A tyrosine projects from a helix of the target, a bacterial oxidoreductase, beside the open edge of a β-strand. Across that edge lies a second helix, rich in alanine, valine, methionine and leucine. The starting design, a 92-residue minibinder, pairs its first strand with the edge and lays a helix on either side. All structures and outcomes described here are computed predictions, and none has been measured.

Target sequence: MGPTLSAAATYAARGIRVNRVAPGLVETPLTESLLSSDANRKASQGMHALGRLGSPADVAHSMAWLLSEESSWVTGQVLGVDGGLGSILPRMRA

Starting binder: RRRSALSGEFIVYAPSDDASDEDIERVLRSARNALREARSRRSPALPPPQVAVGLRKAPDAYRRLLVSSGLGDLPPIPETAADLRAYAERLR

A model of the two together, with the target as the first chain:
Amino acid sequence: MGPTLSAAATYAARGIRVNRVAPGLVETPLTESLLSSDANRKASQGMHALGRLGSPADVAHSMAWLLSEESSWVTGQVLGVDGGLGSILPRMRA
Amino acid sequence: RRRSALSGEFIVYAPSDDASDEDIERVLRSARNALREARSRRSPALPPPQVAVGLRKAPDAYRRLLVSSGLGDLPPIPETAADLRAYAERLR
Repeated sequence: MGPTLSAAATYAARGIRVNRVAPGLVETPLTESLLSSDANRKASQGMHALGRLGSPADVAHSMAWLLSEESSWVTGQVLGVDGGLGSILPRMRA
Repeated sequence: RRRSALSGEFIVYAPSDDASDEDIERVLRSARNALREARSRRSPALPPPQVAVGLRKAPDAYRRLLVSSGLGDLPPIPETAADLRAYAERLR
């Protein structure tokens, strides 16, 4: 049982939710060197089923949602915010 | 399962607005432990993981902070419930 699920189980009776966000490749200062060439950028984009890299806003929206009342039934989850990277095979060229 | 190409790993603890100080402080210790474990398991080639602990009354401000930081380093996890509440007030 992973740390997120263990913490979620521990705190559920106290009304405290615990979740994890697993981002795909997001354009940030930390990833800039990985994305510096056009070839690396295009390859990285193609690894995501939605065909683009993420932005900080893409991840921030999910994290804020997990803090809000709108996700009050959500705990113990790992949420892939990754344009399909972790769950969908890249499309082969037609 | 394919390995995610990560900018970081984010663990989100969402205490209710009426959580006791004792429960909040347990959460803060749990969050620091989770952060330490996640960092000990990551290769140097990946961005460091981050942990968010937030009160529900400031989710929009937290969103703006994350966007403006580019998902970079956040302040250290607060040590006490009072510190968390003060942090949430500054975000408003």

Each step mutates the binder and compares it with the parent sequence, the best design up to that point.

The first step is Ala14Pro, with which the binder is predicted to hold the target far less firmly. Ala14, in the pairing strand, shares a backbone hydrogen bond with target Arg17. Proline still touches target Arg17 and Leu67, but it has no amide hydrogen to donate, and the bond disappears. This probably explains the loss, and the parent sequence stands.

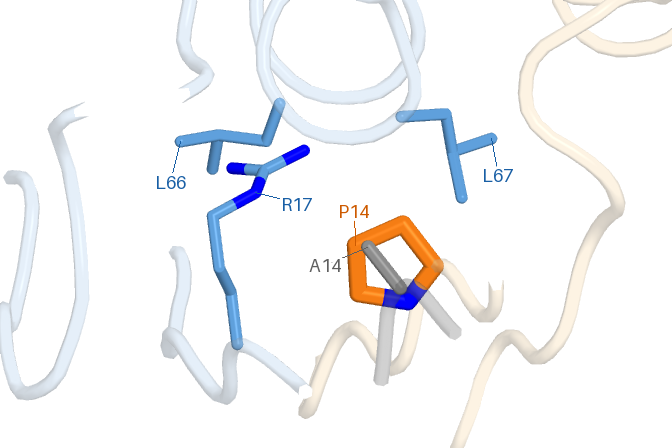
Ala14Pro is shown with the old side chain in gray, the new one in orange, and target Arg17, Leu66 and Leu67 in blue. In every panel, a dashed line is a polar contact in that particular model; the discussion ignores those that don't recur across predictions.

For Arg2Leu, Ala14Leu and Arg26Tyr together, the prediction is that binding is sharply down. In the parent sequence, Arg2 grazes target Gly86, Ala14 pairs with target Arg17, and Arg26 rests on the projecting tyrosine, target Tyr11. The mutant cannot be placed reliably on the target, so the cause is unknown. All three mutations are dropped.

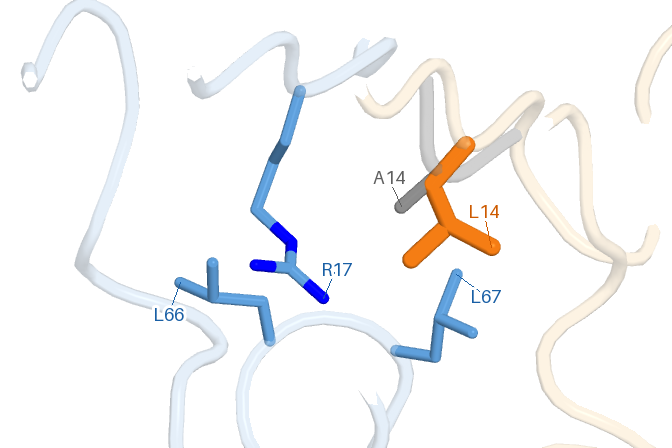
Ala14Leu is shown with target Arg17, Leu66 and Leu67.

Combining Ala14Phe, Asp23Asn and Ala52Asp yields a binder expected to grip far less firmly than the parent sequence. Asparagine removes the charge behind Asp23's salt bridge to target Arg14, while Asp52 puts a charge where alanine brushes target Met63. Either could hurt, as could Phe14, but there is no trustworthy model of the complex to consult. The set is discarded.

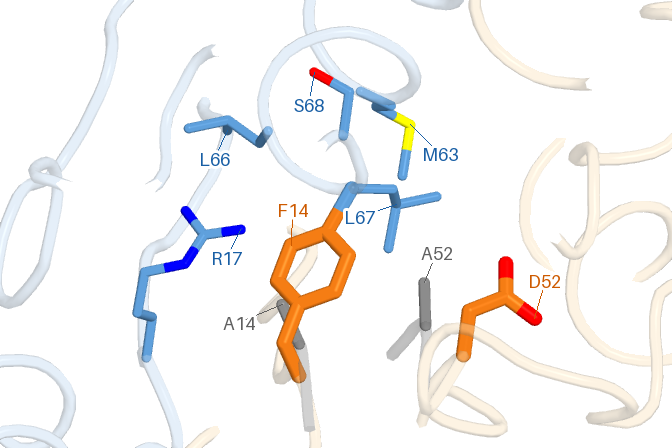
Ala14Phe and Ala52Asp are shown with target Arg17, Met63, Leu66, Leu67 and Ser68.

Should the binder carry Pro15Leu, its predicted affinity rises. Proline, at the end of the pairing strand, scarcely reaches target Ile16. Leucine packs against it, and binder Asp23 comes into contact with it too. Better burial of the hydrophobic isoleucine is the likely benefit, and Leu15 enters the parent sequence.

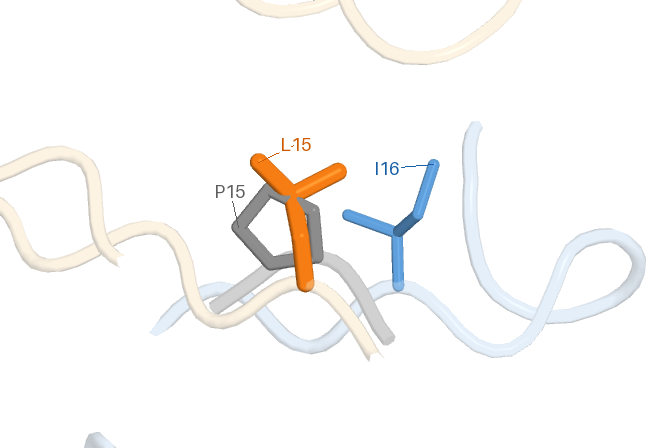
Pro15Leu is shown with target Ile16.

The modelled outcome of Arg3His, Ser16Pro and Val67Glu is a gain in binding. Loop position 3 makes no steady contact before or after, whereas Pro16 meets target Gly15 and Ile16, which serine does not. In the binder's second helix, Glu67 keeps valine's contact with target Ala57 and extends to Ala60. The credit cannot be divided, and all three are carried forward.

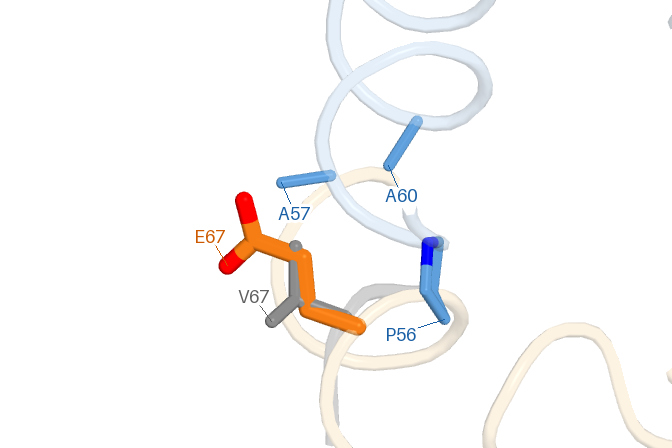
Val67Glu is shown with target Pro56, Ala57 and Ala60.

With Arg2Leu and Ala5Leu, the binder is predicted to hold less firmly. In the N-terminal loop, Arg2 skims target Leu85 and Gly86, and Ala5 skims target Ala22 and Pro23. Neither leucine finds a stable partner. Elsewhere, binder Val12 loses target Met63 and binder Leu71 loses target Val26, so the added hydrophobic surface seems to earn nothing. Neither mutation is kept.

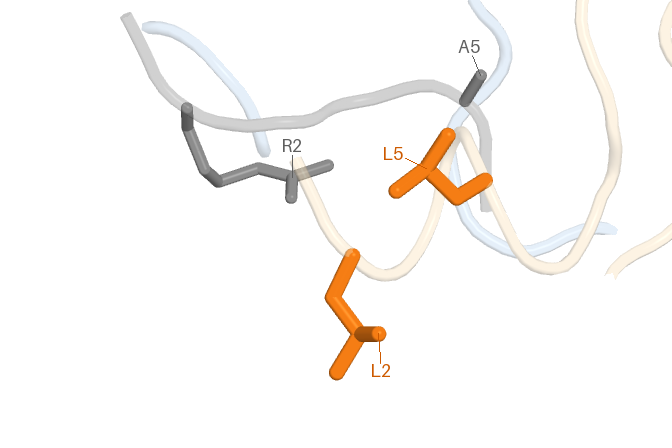
Arg2Leu and Ala5Leu are shown with the old binder overlaid on the new pose and no target residue near enough to draw.

For Pro16Leu, computed binding is flat. Leucine keeps the loop's contact with target Gly15 but gives up Ile16, while binder Tyr13 and Arg41 pick up target Ala7 and Pro3, respectively. These changes may offset one another, and proline stays.

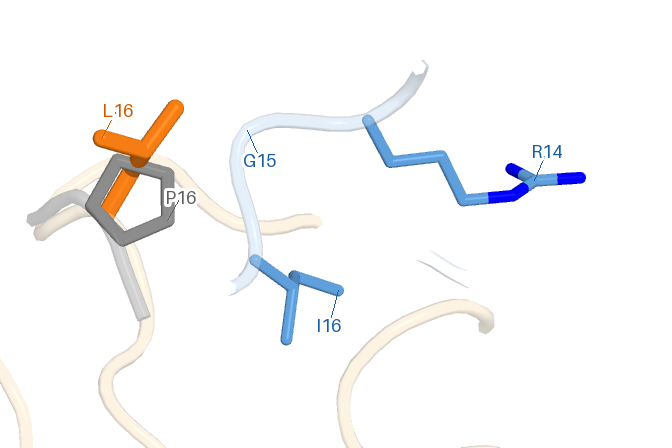
Pro16Leu is shown with target Arg14, Gly15 and Ile16.

Together, Ser4Gln, Ser7Ile and Ile11Asn yield a binder with a weaker predicted grip. Ser7 hydrogen-bonds to the target backbone at Gly24 and Val26. Isoleucine, lacking a hydroxyl, retains only packing against target Pro23. Gln4 loses a glancing contact with that proline, while Asn11 stays on target Arg20 and adds a hydrogen bond to target Thr4. The lost serine bonds are a plausible cause, though not an isolated one. The parent sequence is unchanged.

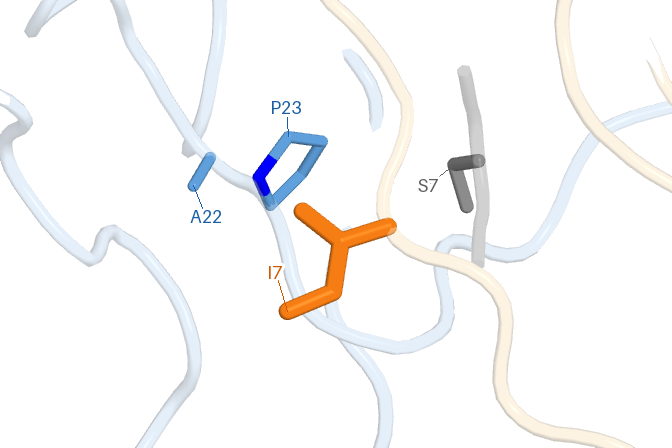
Ser7Ile is shown with target Ala22 and Pro23, the old binder overlaid on the new pose.

Should the binder carry Val12His, its affinity is expected to hold steady. Both residues pair with the backbone of target Asn19 and lie against target Met63, Leu66 and Leu67. Histidine adds a hydrogen bond to the Met63 backbone, but binder Phe10 loses target Val59 and binder Leu71 loses target Val26, perhaps cancelling the benefit. Valine is retained.

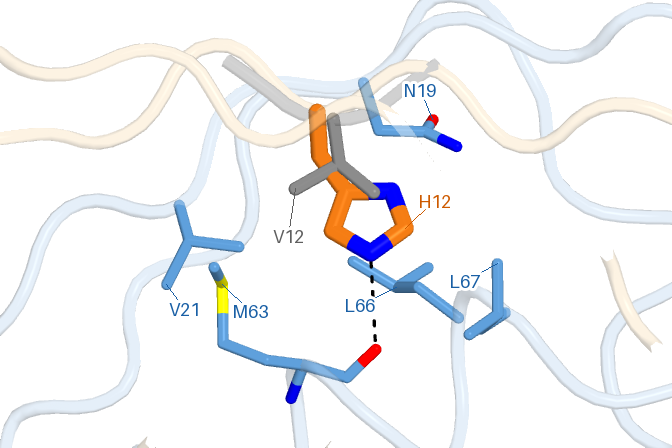
Val12His is shown with target Asn19, Val21, Met63, Leu66 and Leu67.

The predicted outcome of Arg2Trp and Val12Ala is a loss of binding. Trp2 finds target Leu25, and Ala12 preserves the strand pairing, but its methyl group falls short of target Leu66. Binder Ser7 also loses its bond to target Val26. Thinner packing in the middle of the interface may outweigh a new contact at the rim, and the pair is set aside.

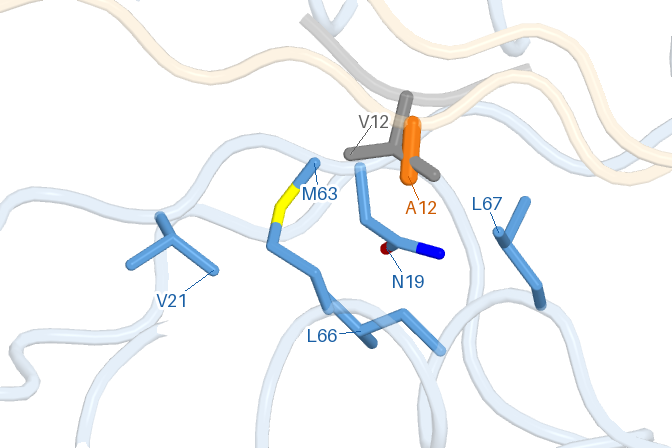
Val12Ala is shown with target Asn19, Val21, Met63, Leu66 and Leu67.

With Ser7Thr, Ile11Tyr and Ala14Lys, the modelled binder holds about as firmly as before. Threonine keeps a hydroxyl and serine's hydrogen bonds, and the new tyrosine lies on target Arg20 as isoleucine does. Lys14 keeps the backbone bond to target Arg17, so a long side chain can fit here. It also forms a salt bridge with target Glu69, but binder Arg56 loses its own, apparently an even trade. None is adopted.

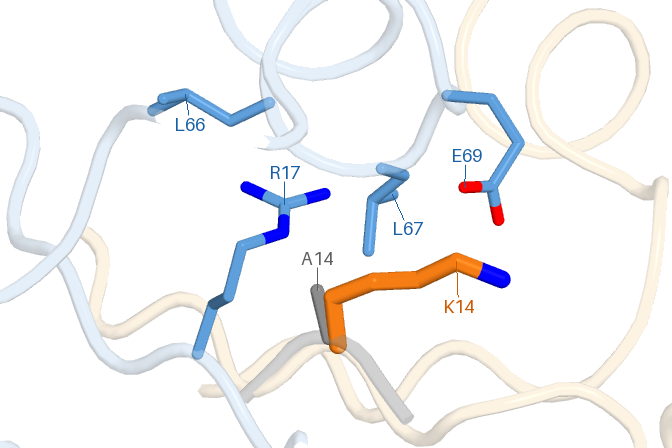
Ala14Lys is shown with target Arg17, Leu66, Leu67 and Glu69.

For Phe10Leu and Ala14Asp, predicted binding is down. Both strand positions keep their backbone bonds. Leu10 touches target Val21, Pro23 and Met63 but misses Val59, which the phenyl ring reaches. Asp14 gains a salt bridge to target Arg17, yet binder Arg56 now sits near that same positive charge. Either altered packing or repulsion could be responsible, and both mutations are dropped.

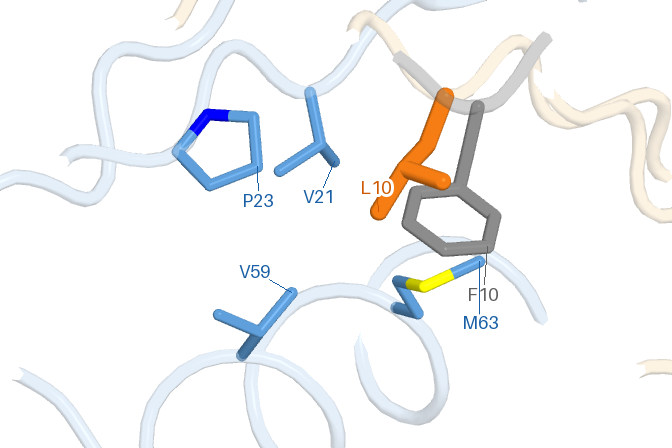
Phe10Leu is shown with target Val21, Pro23, Val59 and Met63.

Pairing Arg26Asp with Pro59Ala yields a binder predicted to grip more firmly. In the first helix, Arg26 holds a positive charge near target Arg14. Aspartate turns that likely repulsion into a salt bridge and adds a hydrogen bond to target Tyr11. In the second helix, Ala59 exchanges proline's contact with target Ser68 for the more hydrophobic Ala64 and Leu67. Both changes may contribute, and both join the parent sequence.

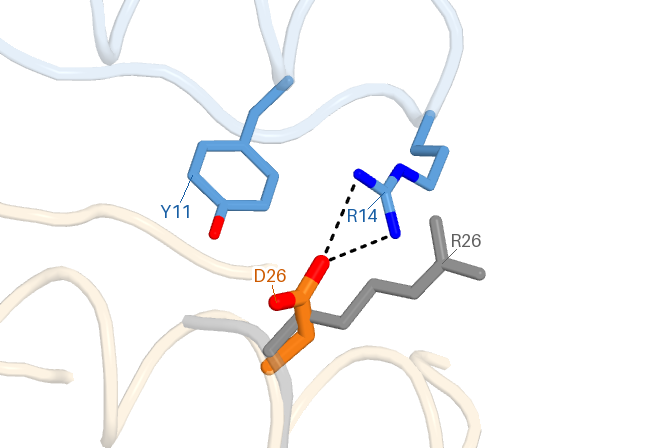
Arg26Asp is shown with target Tyr11 and Arg14.

Should the binder carry Tyr13Arg, its computed affinity falls. Tyr13 extends from the pairing strand to target Ala7 and Val18, whereas arginine touches only Val18. An aromatic ring probably covers this nonpolar patch better than a flexible, charged chain, and tyrosine remains.

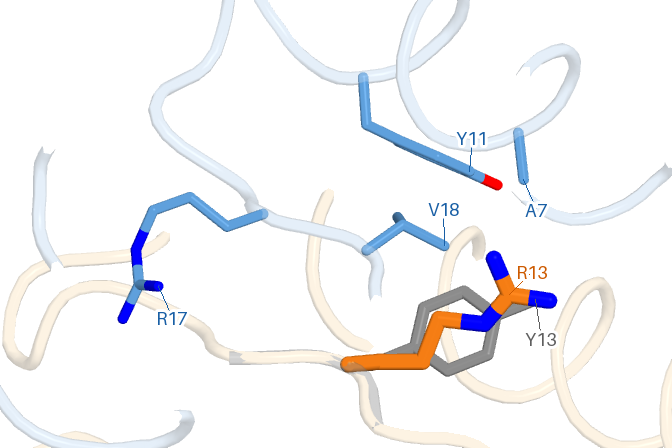
Tyr13Arg is shown with target Ala7, Tyr11, Arg17 and Val18.

The outcome of Ile11Lys and Ala59Leu is a large predicted loss of binding. Both keep their old partners, with Lys11 adding target Val18 and Leu59 adding target Ser68, but the binder's N-terminal loop loses its packing against target Ala22 and Val78. Lysine may be unwelcome beside target Arg20, or leucine may crowd the helices, though the contacts do not clearly explain so large a drop. Neither is kept.

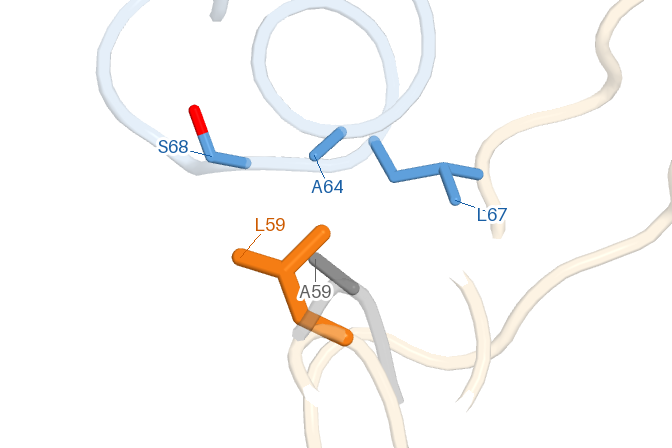
Ala59Leu is shown with target Ala64, Leu67 and Ser68.

With Glu67Asp, the binder is expected to hold about as firmly. In the current parent sequence, Glu67 touches target Ala57 and Ala60 and hydrogen-bonds to target His61. The shorter aspartate reaches only Ala57, which suggests that the other contacts add little. Glutamate stays.

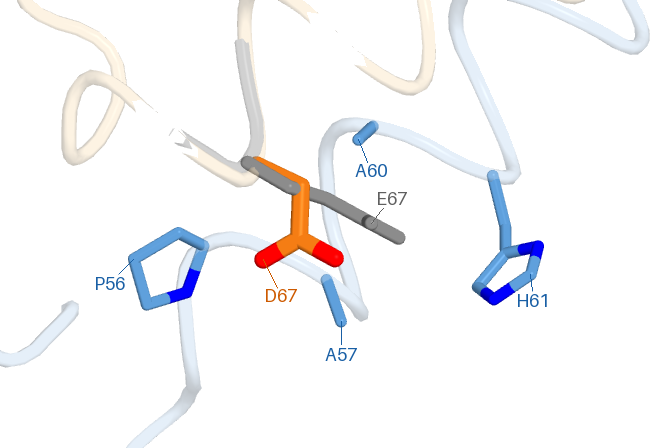
Glu67Asp is shown with target Pro56, Ala57, Ala60 and His61.

The best design overall carries Arg3His, Pro15Leu, Ser16Pro, Arg26Asp, Pro59Ala and Val67Glu. It is predicted to bind far better than the starting design, and its interface is modelled with confidence.

Final binder: RRHSALSGEFIVYALPDDASDEDIEDVLRSARNALREARSRRSPALPPPQVAVGLRKAADAYRRLLESSGLGDLPPIPETAADLRAYAERLR

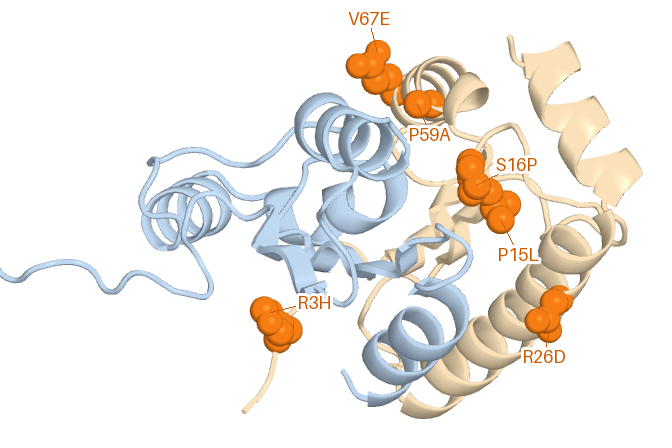
The final complex is shown with the target in pale blue, the binder in pale orange, and side chains that differ from the start as orange spheres.

Against this target, the predictions favor a binder strand whose positions 10, 12 and 14 pair with the backbone of target Val21, Asn19 and Arg17. On one face, phenylalanine at 10 and valine or histidine at 12 cover the hydrophobic surface around target Met63. On the other, tyrosine at 13 and leucine at 15 cover target Ala7, Val18 and Ile16. Alanine suits binder position 14, where lysine also appears tolerable.

Around the strand, where the evidence comes mostly from combined mutations, the favored binder has a small hydroxyl side chain at 7, acidic residues at 23 and 26 facing target Arg14, alanine at 59, and either acidic residue at 67. The predictions argue against proline at 14 and arginine at 13. With less certainty, they also disfavor leucine or phenylalanine at 14, smaller side chains at 10 and 12, lysine at 11 combined with leucine at 59, and hydrophobic additions to the binder's N-terminal loop.